Fitting a minibinder to a bacterial DUF1810 protein

The surface this binder covers, on a bacterial DUF1810 domain-containing protein, is a patchwork of helices and loops. Alanine, methionine, proline and valine form a greasy stretch, several aromatic rings offer more packing, and a polar region presents serine, threonine, arginine and lysine. A 66-residue minibinder meets it mainly through its first and third helices.

Target sequence: MQDDPHELKRFLAAQMPVFDTAVKELRAGRKESHWMWFVFPQLRCLGRSATAERYGIASLEEARAYLAHPVLGKRLEFATETVLSVDPPSLHTLFGSPDDLKFHSSMSLFDAADGSAHSVFRAALGRWFGGRSDEGTARLLGL

Starting binder: MTLKEFEEKLEAYAEKGDVESAKKLIKEYMKQVKDPEDREFAISFSRNLAKFFPGIVDFEDILKEF

Predicted starting complex, target first:
């Protein structure tokens, strides 16, 4: 608890009741329930809601800690691989609006946090976004 | 009330099976929520929490109204 300086436990708590449902919806090719902010987190500064304040990632340092977390990092990679394994007509069909944009922001953040040329997040950027990072995320991170 | 306070209170009521206090809390929180994203989150959170306590709490009758 005291060694969780970013309070990552909020994501564990939020995910516990819904993560299996989120994976099932992704595999079915259509997001139907509301889990985007805590399954595919994005930078806090991109949102203005209480939800963005609660579940937004504050910094690249937090994103790196998220990826290094033995549960959260694995869940994020698994969820991303699941998105890569489906073949929806478009990302909009899978996520709807604006969650398709949130996915772009999330993949951009975690690709930067991973830093590997072979990250699953970079693969997602390649498949749906022409290999381009989300502009708002790149600007906020100074990239 | 903050989103964190809402979540913590609702979880406590659900754990106790205090359905009436939980429903009252949901209705009160929904009245103060202005952002559509926060409204959708509160509905989804409440629904998912009820699924975590099956047979103990169920909020669908009030959630359908929002």
């Amino acid at each position: 608890m005291q060694d969780d300086p970013h309070e990552l436990k909020r994501f564990l708590a939020a995910q516990m009741p819904v993560f299996d449902t989120a994976v099932k919806e992704l595999r079915a090719g259509r997001k139907e329930s509301h889990w985007m902010w805590f399954v595919f987190p994005q930078l806090r500064c991109l949102g203005r809601s209480a939800t963005a304040e609660r579940y937004g990632i504050a910094s690249l340092e937090e994103a790196r800690a998220y990826l290094a977390h033995p549960v959260l990092g694995k869940r994020l990679e698994f969820a991303t691989e699941t998105v890569l394994s489906v073949d929806p007509p478009s990302l909009h069909t899978l996520f709807g609006s604006p969650d398709d944009l949130k996915f772009h922001s999330s993949m951009s953040l975690f690709d930067a946090a991973d830093g590997s040329a072979h990250s699953v997040f970079r693969a997602a950027l390649g498949r749906w976004f022409g290999g381009r990072s989300d502009e708002g995320t790149a600007r906020l991170l100074g990239l | 009330m903050t989103l964190k306070e809402f979540e913590e209170k609702l979880e406590a009521y659900a754990e106790k099976g205090d359905v009436e206090s939980a429903k009252k809390l949901i209705k009160e929180y929904m009245k103060q929520v202005k952002d559509p994203e926060d409204r959708e989150f509160a509905i989804s959170f409440s629904r998912n929490l009820a699924k975590f306590f099956p047979g103990i709490v169920d909020f669908e009758d009030i959630l359908k109204e929002f």

Each step mutates the running best, which is replaced only when a variant does better. All structures and effects on binding here are a model's predictions, not measurements.

Step 1 is D35→N/F52→D. The binder's D35, in a loop, rests against target S49, while F52 on helix 3 covers target M16 and P17. What this does to predicted binding is reduce it, so the starting design stays. The model cannot place the variant reliably. A charge is probably a poor substitute for a ring beside methionine and proline, though D35→N may contribute.

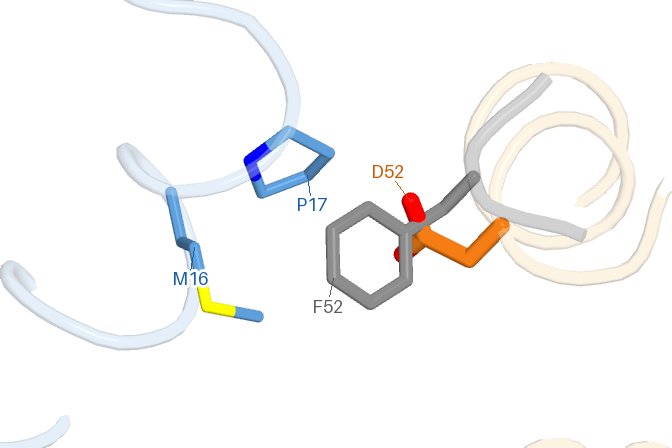
F52→D beside target M16 and P17, with the old side chain gray, the new one orange and target residues blue. These views use one predicted model apiece and draw its polar contacts as dashes; only those that persist from model to model count as bonds in the text.

Step 2 is E37→K/E40→P, both on helix 3. Binder E37 hydrogen-bonds to target W37 and S49 and forms a salt bridge with target K102, while E40 touches target H34. Here the modelled binding is far weaker than that of the running best, with no trustworthy pose. Lysine could repel K102, and proline could distort the helix.

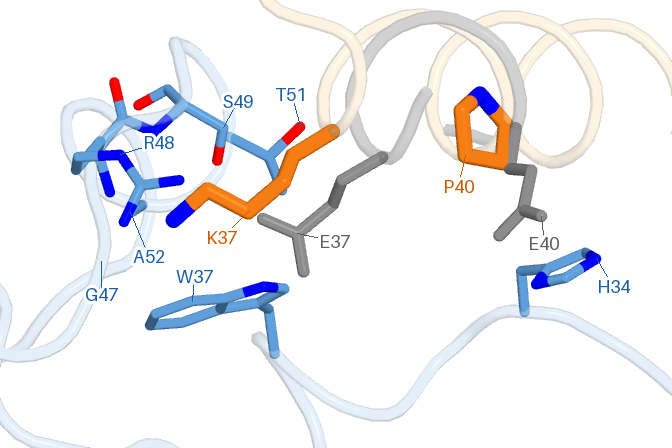
E37→K/E40→P overlaid on the earlier pose, near target H34, W37 and S49.

Step 3, E37→Q/F41→L, neutralizes that same glutamate and replaces the helix 3 ring that lies against target F38, T51 and Y55. Predicted affinity is greatly diminished, and the binder's placement becomes uncertain. Glutamine cannot form a salt bridge and leucine offers less surface than phenylalanine, so either could be responsible.

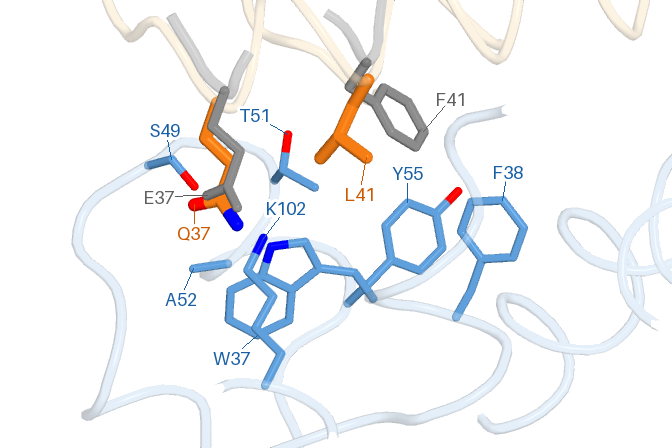
E37→Q/F41→L overlaid on the earlier pose, near target W37, F38, Y55 and K102.

Step 4 is E37→F/F41→I/F52→M, changing the binder's partners for target K102, for F38 and Y55, and for M16 and P17. Computed against the running best, the outcome is strongly negative for binding. No dependable complex emerges, which suggests that hydrophobic character alone cannot stand in for the original charge and shapes.

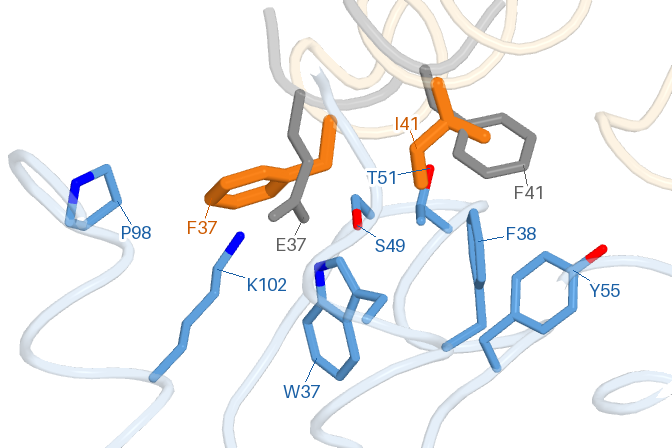
E37→F/F41→I overlaid on the earlier pose, near target W37, F38, Y55 and K102.

Step 5 is D38→V/E40→S/N48→I, along helix 3. Binder D38 hydrogen-bonds to the backbone of target A50 and T51 and to the T51 side chain. E40 touches target H34, and N48 touches target V18. The variant shows much poorer predicted binding and no clear docking position. Valine cannot accept aspartate's hydrogen bonds, a plausible cause that this triple does not isolate.

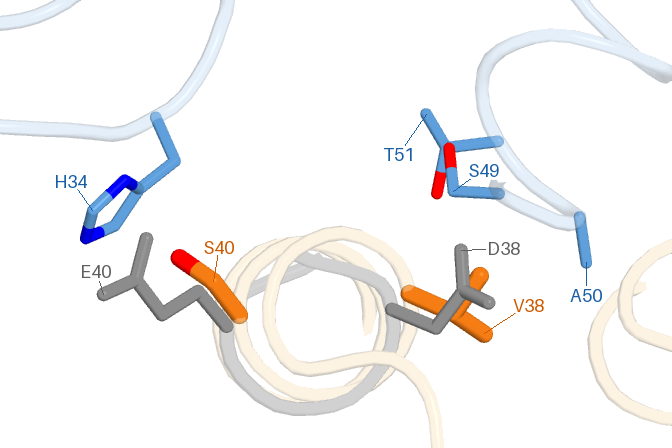
D38→V/E40→S overlaid on the earlier pose, near target H34, S49, A50 and T51.

Step 6 is E7→D/E11→M, on helix 1. The binder's E7 pairs with target R54 and hydrogen-bonds to target Y55, while E11 has no consistent contact. The model reports improved binding, and this becomes the running best. D7 keeps both polar links, and M11 reaches target M16. Elsewhere, binder L3 meets target T51, E8 pairs with target R54, and L49 meets target P17. Broader packing with the polar links intact probably helps, though the mutations cannot be credited separately.

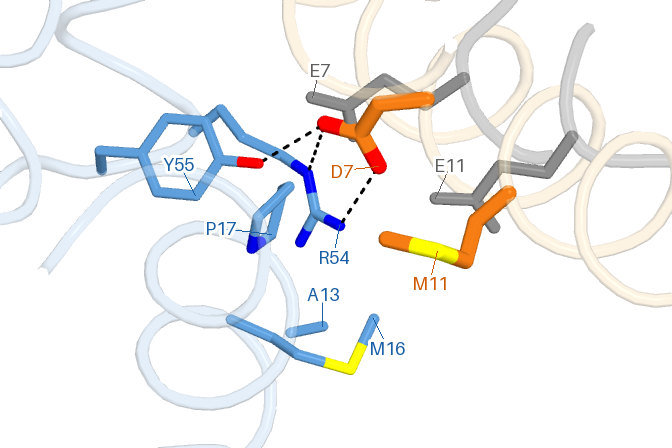
E7→D/E11→M with target A13, M16, P17, R54 and Y55.

Step 7 is D38→E alone, adding a methylene to the side chain that bonds to target A50 and T51. Its effect on predicted binding is to reduce it sharply, leaving no reliable pose. Since the charge is unchanged, geometry is the likely issue: backbone donors can hardly move to accommodate a longer side chain.

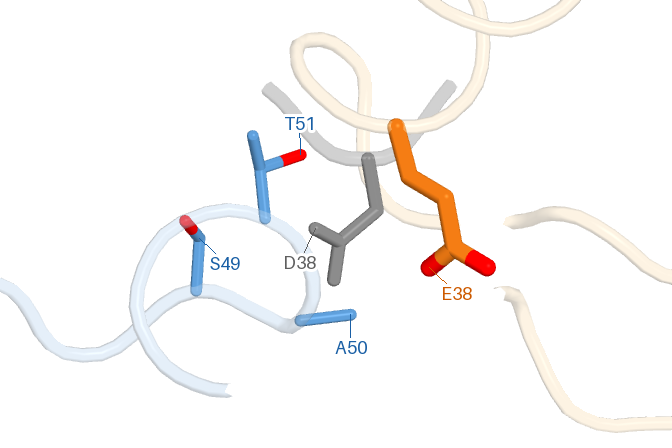
D38→E with target S49, A50 and T51.

Step 8, E37→Y/D38→E/S44→H, changes both binder acids around target S49 and T51, plus a helix 3 serine that touches target H34. Modelled binding is far weaker than that of the running best, and the arrangement is unresolved. D38→E could account for this by itself, so we learn little about the two new rings.

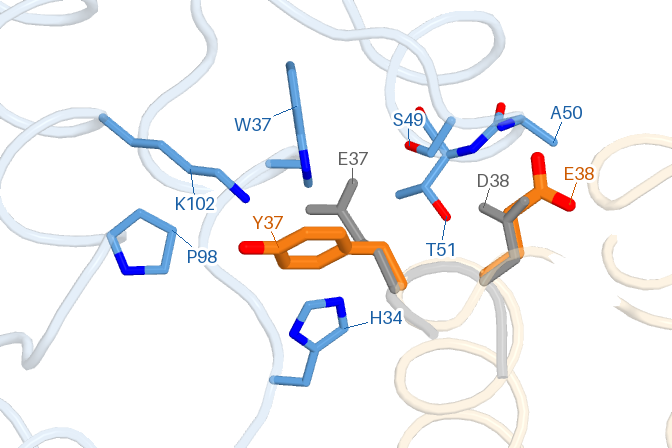
E37→Y/D38→E overlaid on the earlier pose, near target W37, S49, T51 and K102.

Step 9 is E40→L/F52→Y/F59→L. Binder E40 now only grazes target H34, F52 covers target M16 and P17, and F59 on helix 4 has no lasting target contact. Predicted affinity is improved, and all three carry forward. L40 packs against H34, Y52 keeps the old ring's partners, and L59 stays out of the interface. Binder M11 and F45 gain target A13 and A14 respectively, while D35 slips from target S49. Leucine may suit the histidine ring better than glutamate did, but its share of the gain is unknown.

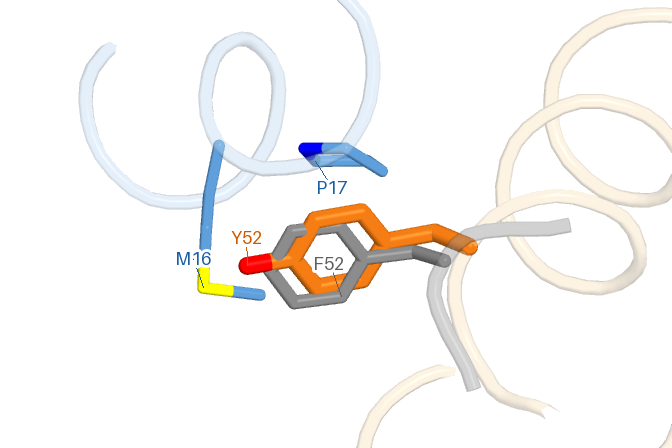
F52→Y with target M16 and P17.

Step 10 is D35→E/L40→V/F53→W. Binder D35 brushes target S49, L40 sits on target H34, and the loop residue F53 leans on target M16. The computed comparison is negative for binding. V40 and W53 keep the same partners, while E35 holds no steady contact. These small differences do not clearly explain the loss.

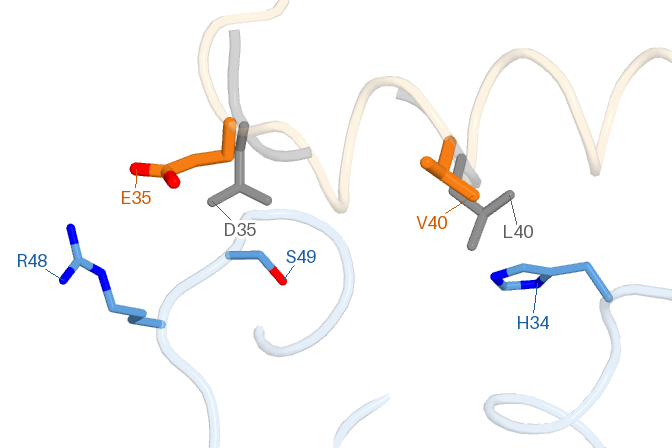
L40→V/D35→E with target H34, R48 and S49.

Step 11 is S44→A, removing a hydroxyl from the binder residue beside target H34. The variant shows better predicted binding and becomes the running best. A44 touches both H34 and W37 of the target. A plain methyl group probably fits against these rings more comfortably than a hydroxyl, and alanine also favors a helix.

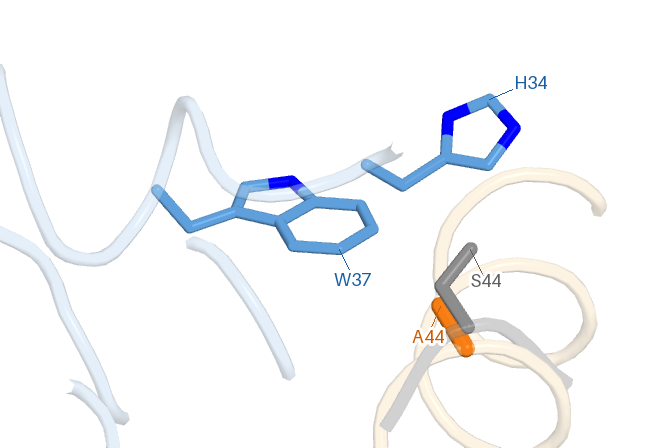
S44→A with target H34 and W37.

Step 12, E37→K/D38→R, reverses the binder charges facing target K102 and the backbone of target A50 and T51. The model returns severely impaired binding and no credible pose. Both sites offer hydrogen-bond donors, so long, positive side chains that are donors themselves are a likely mismatch.

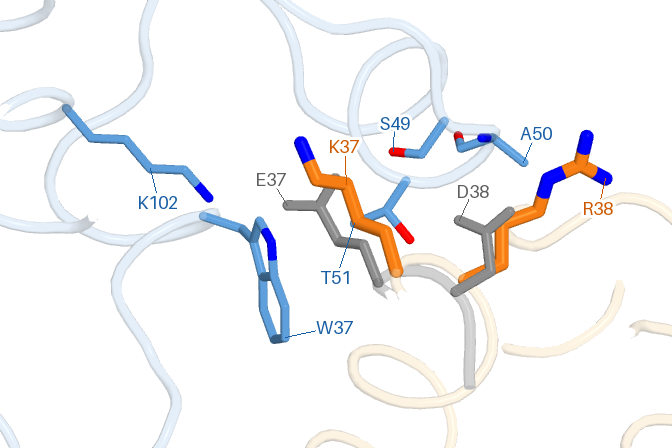
E37→K/D38→R overlaid on the earlier pose, near target W37, A50, T51 and K102.

Step 13 is L3→V/F53→I. Binder L3, on helix 1, nestles against target A50, T51 and R54, and F53 touches target M16. What the pair does to predicted binding is lower it. V3 no longer reaches T51, I53 loses M16, and binder E37 also loses its packing on T51. A new salt bridge from binder K4 to the target's E7 apparently cannot make up for the shorter reach.

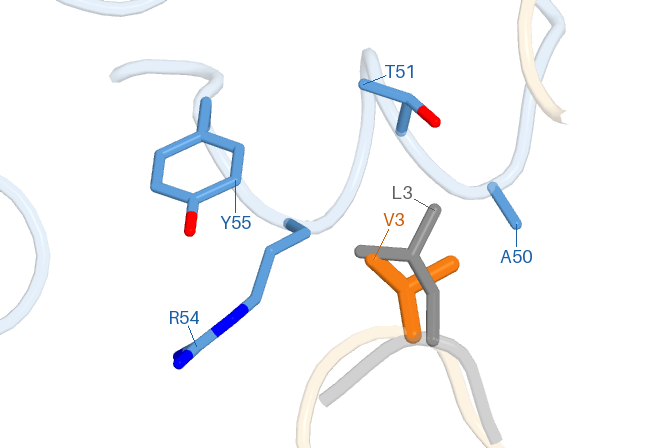
L3→V with target A50, T51, R54 and Y55.

Step 14 is K4→R/E37→M. Binder K4, on helix 1, lies against the similarly charged target R54, while E37 links target W37, S49 and K102. This variant's modelled binding is far weaker, with its position in doubt. Methionine has roughly glutamate's length but no carboxylate, the likelier problem, although arginine could also crowd R54.

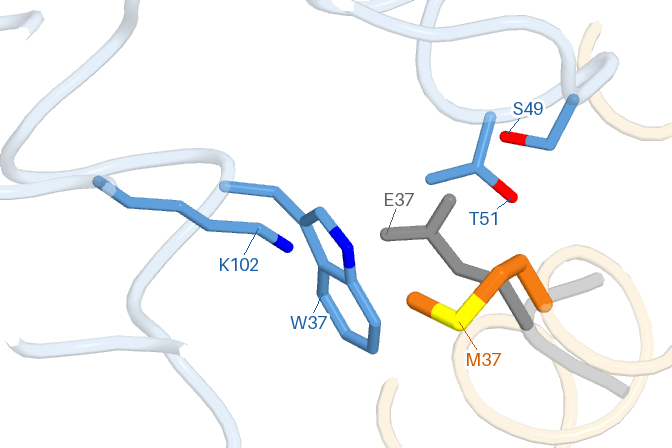
E37→M overlaid on the earlier pose, near target W37, S49, T51 and K102.

Step 15 is D7→E/F45→I/Y52→W. Binder D7 engages target R54 and Y55, F45 on helix 3 covers target A14, and Y52 covers target M16 and P17. Predicted affinity falls steeply, and the new contacts cannot be read with confidence. Glutamate at position 7 made both polar links in the starting design, so suspicion leans toward the branched isoleucine or the bulky tryptophan.

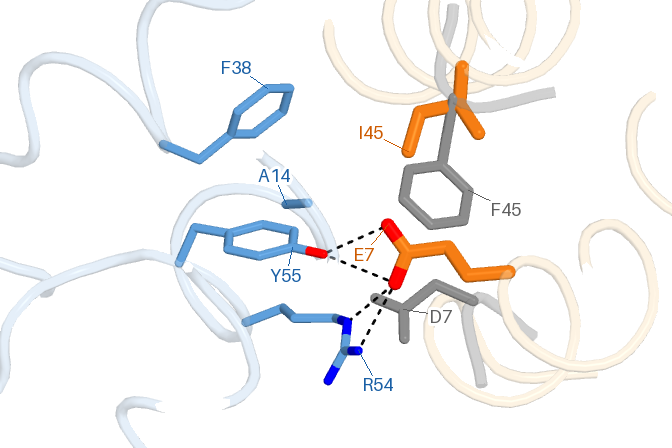
D7→E/F45→I with target A14, F38, R54 and Y55.

Step 16, D7→Y/D35→N/Y52→V, changes the binder's partners for target R54 and Y55, for S49, and for M16 and P17. The computed result is strongly negative for binding, without a settled pose. Losing the acid beside R54 and the ring over P17 could both matter.

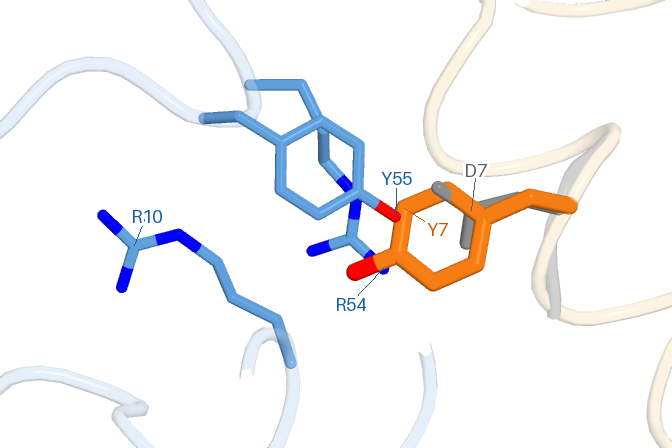
D7→Y overlaid on the earlier pose, near target R10, R54 and Y55.

Step 17 is L40→K/F41→V/F53→L. Binder L40 lies on target H34 and W37, F41 sits among target W37, F38, T51 and Y55, and F53 meets target M16. The variant shows much poorer predicted binding and cannot be placed with assurance. Shrinking two rings and adding a charge probably undermines the nonpolar packing.

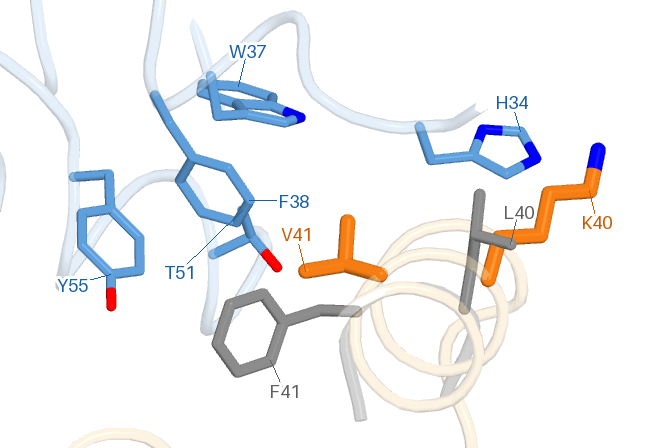
F41→V/L40→K overlaid on the earlier binder's site, with target H34, W37, F38, T51 and Y55.

The overall best is the design from step 11. It carries E7→D/E11→M/E40→L/S44→A/F52→Y/F59→L, has a confidently modelled interface, and is predicted to bind far better than the start.

Final binder: MTLKEFDEKLMAYAEKGDVESAKKLIKEYMKQVKDPEDRLFAIAFSRNLAKYFPGIVDLEDILKEF

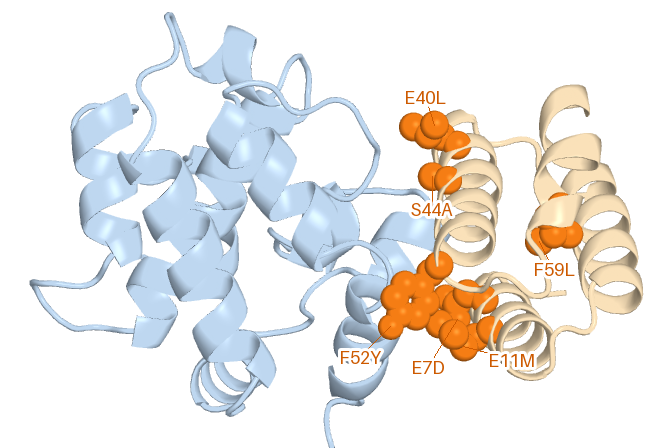
The final complex, with the target pale blue, the binder pale orange and side chains that differ from the start as orange spheres.

The predictions favor a binder with precisely placed acids. Glutamate at binder position 37 joins target W37, S49 and K102, and every variant replacing it fares far worse, though always alongside other mutations. Aspartate at 38 fits the backbone of target A50 and T51, where even glutamate is a large predicted setback. Binder D7 and E8 pair with target R54.

Around these acids, the model prefers close nonpolar packing. Binder F41 sits among the target's aromatic rings, with leucine at 40 and a small alanine at 44 against target H34 and W37. Binder M11, F45, L49, Y52 and F53 cover the target's greasy stretch from A13 to P17, and L3 reaches target T51. Of the retained mutations, only S44→A shows a predicted benefit on its own.

The predictions argue against removing or reversing the charges at binder positions 37 and 38, or lengthening 38. Less certainly, since these mutations come in groups, they also disfavor shortening L3 and trading the rings at 41, 45, 52 and 53 for smaller side chains.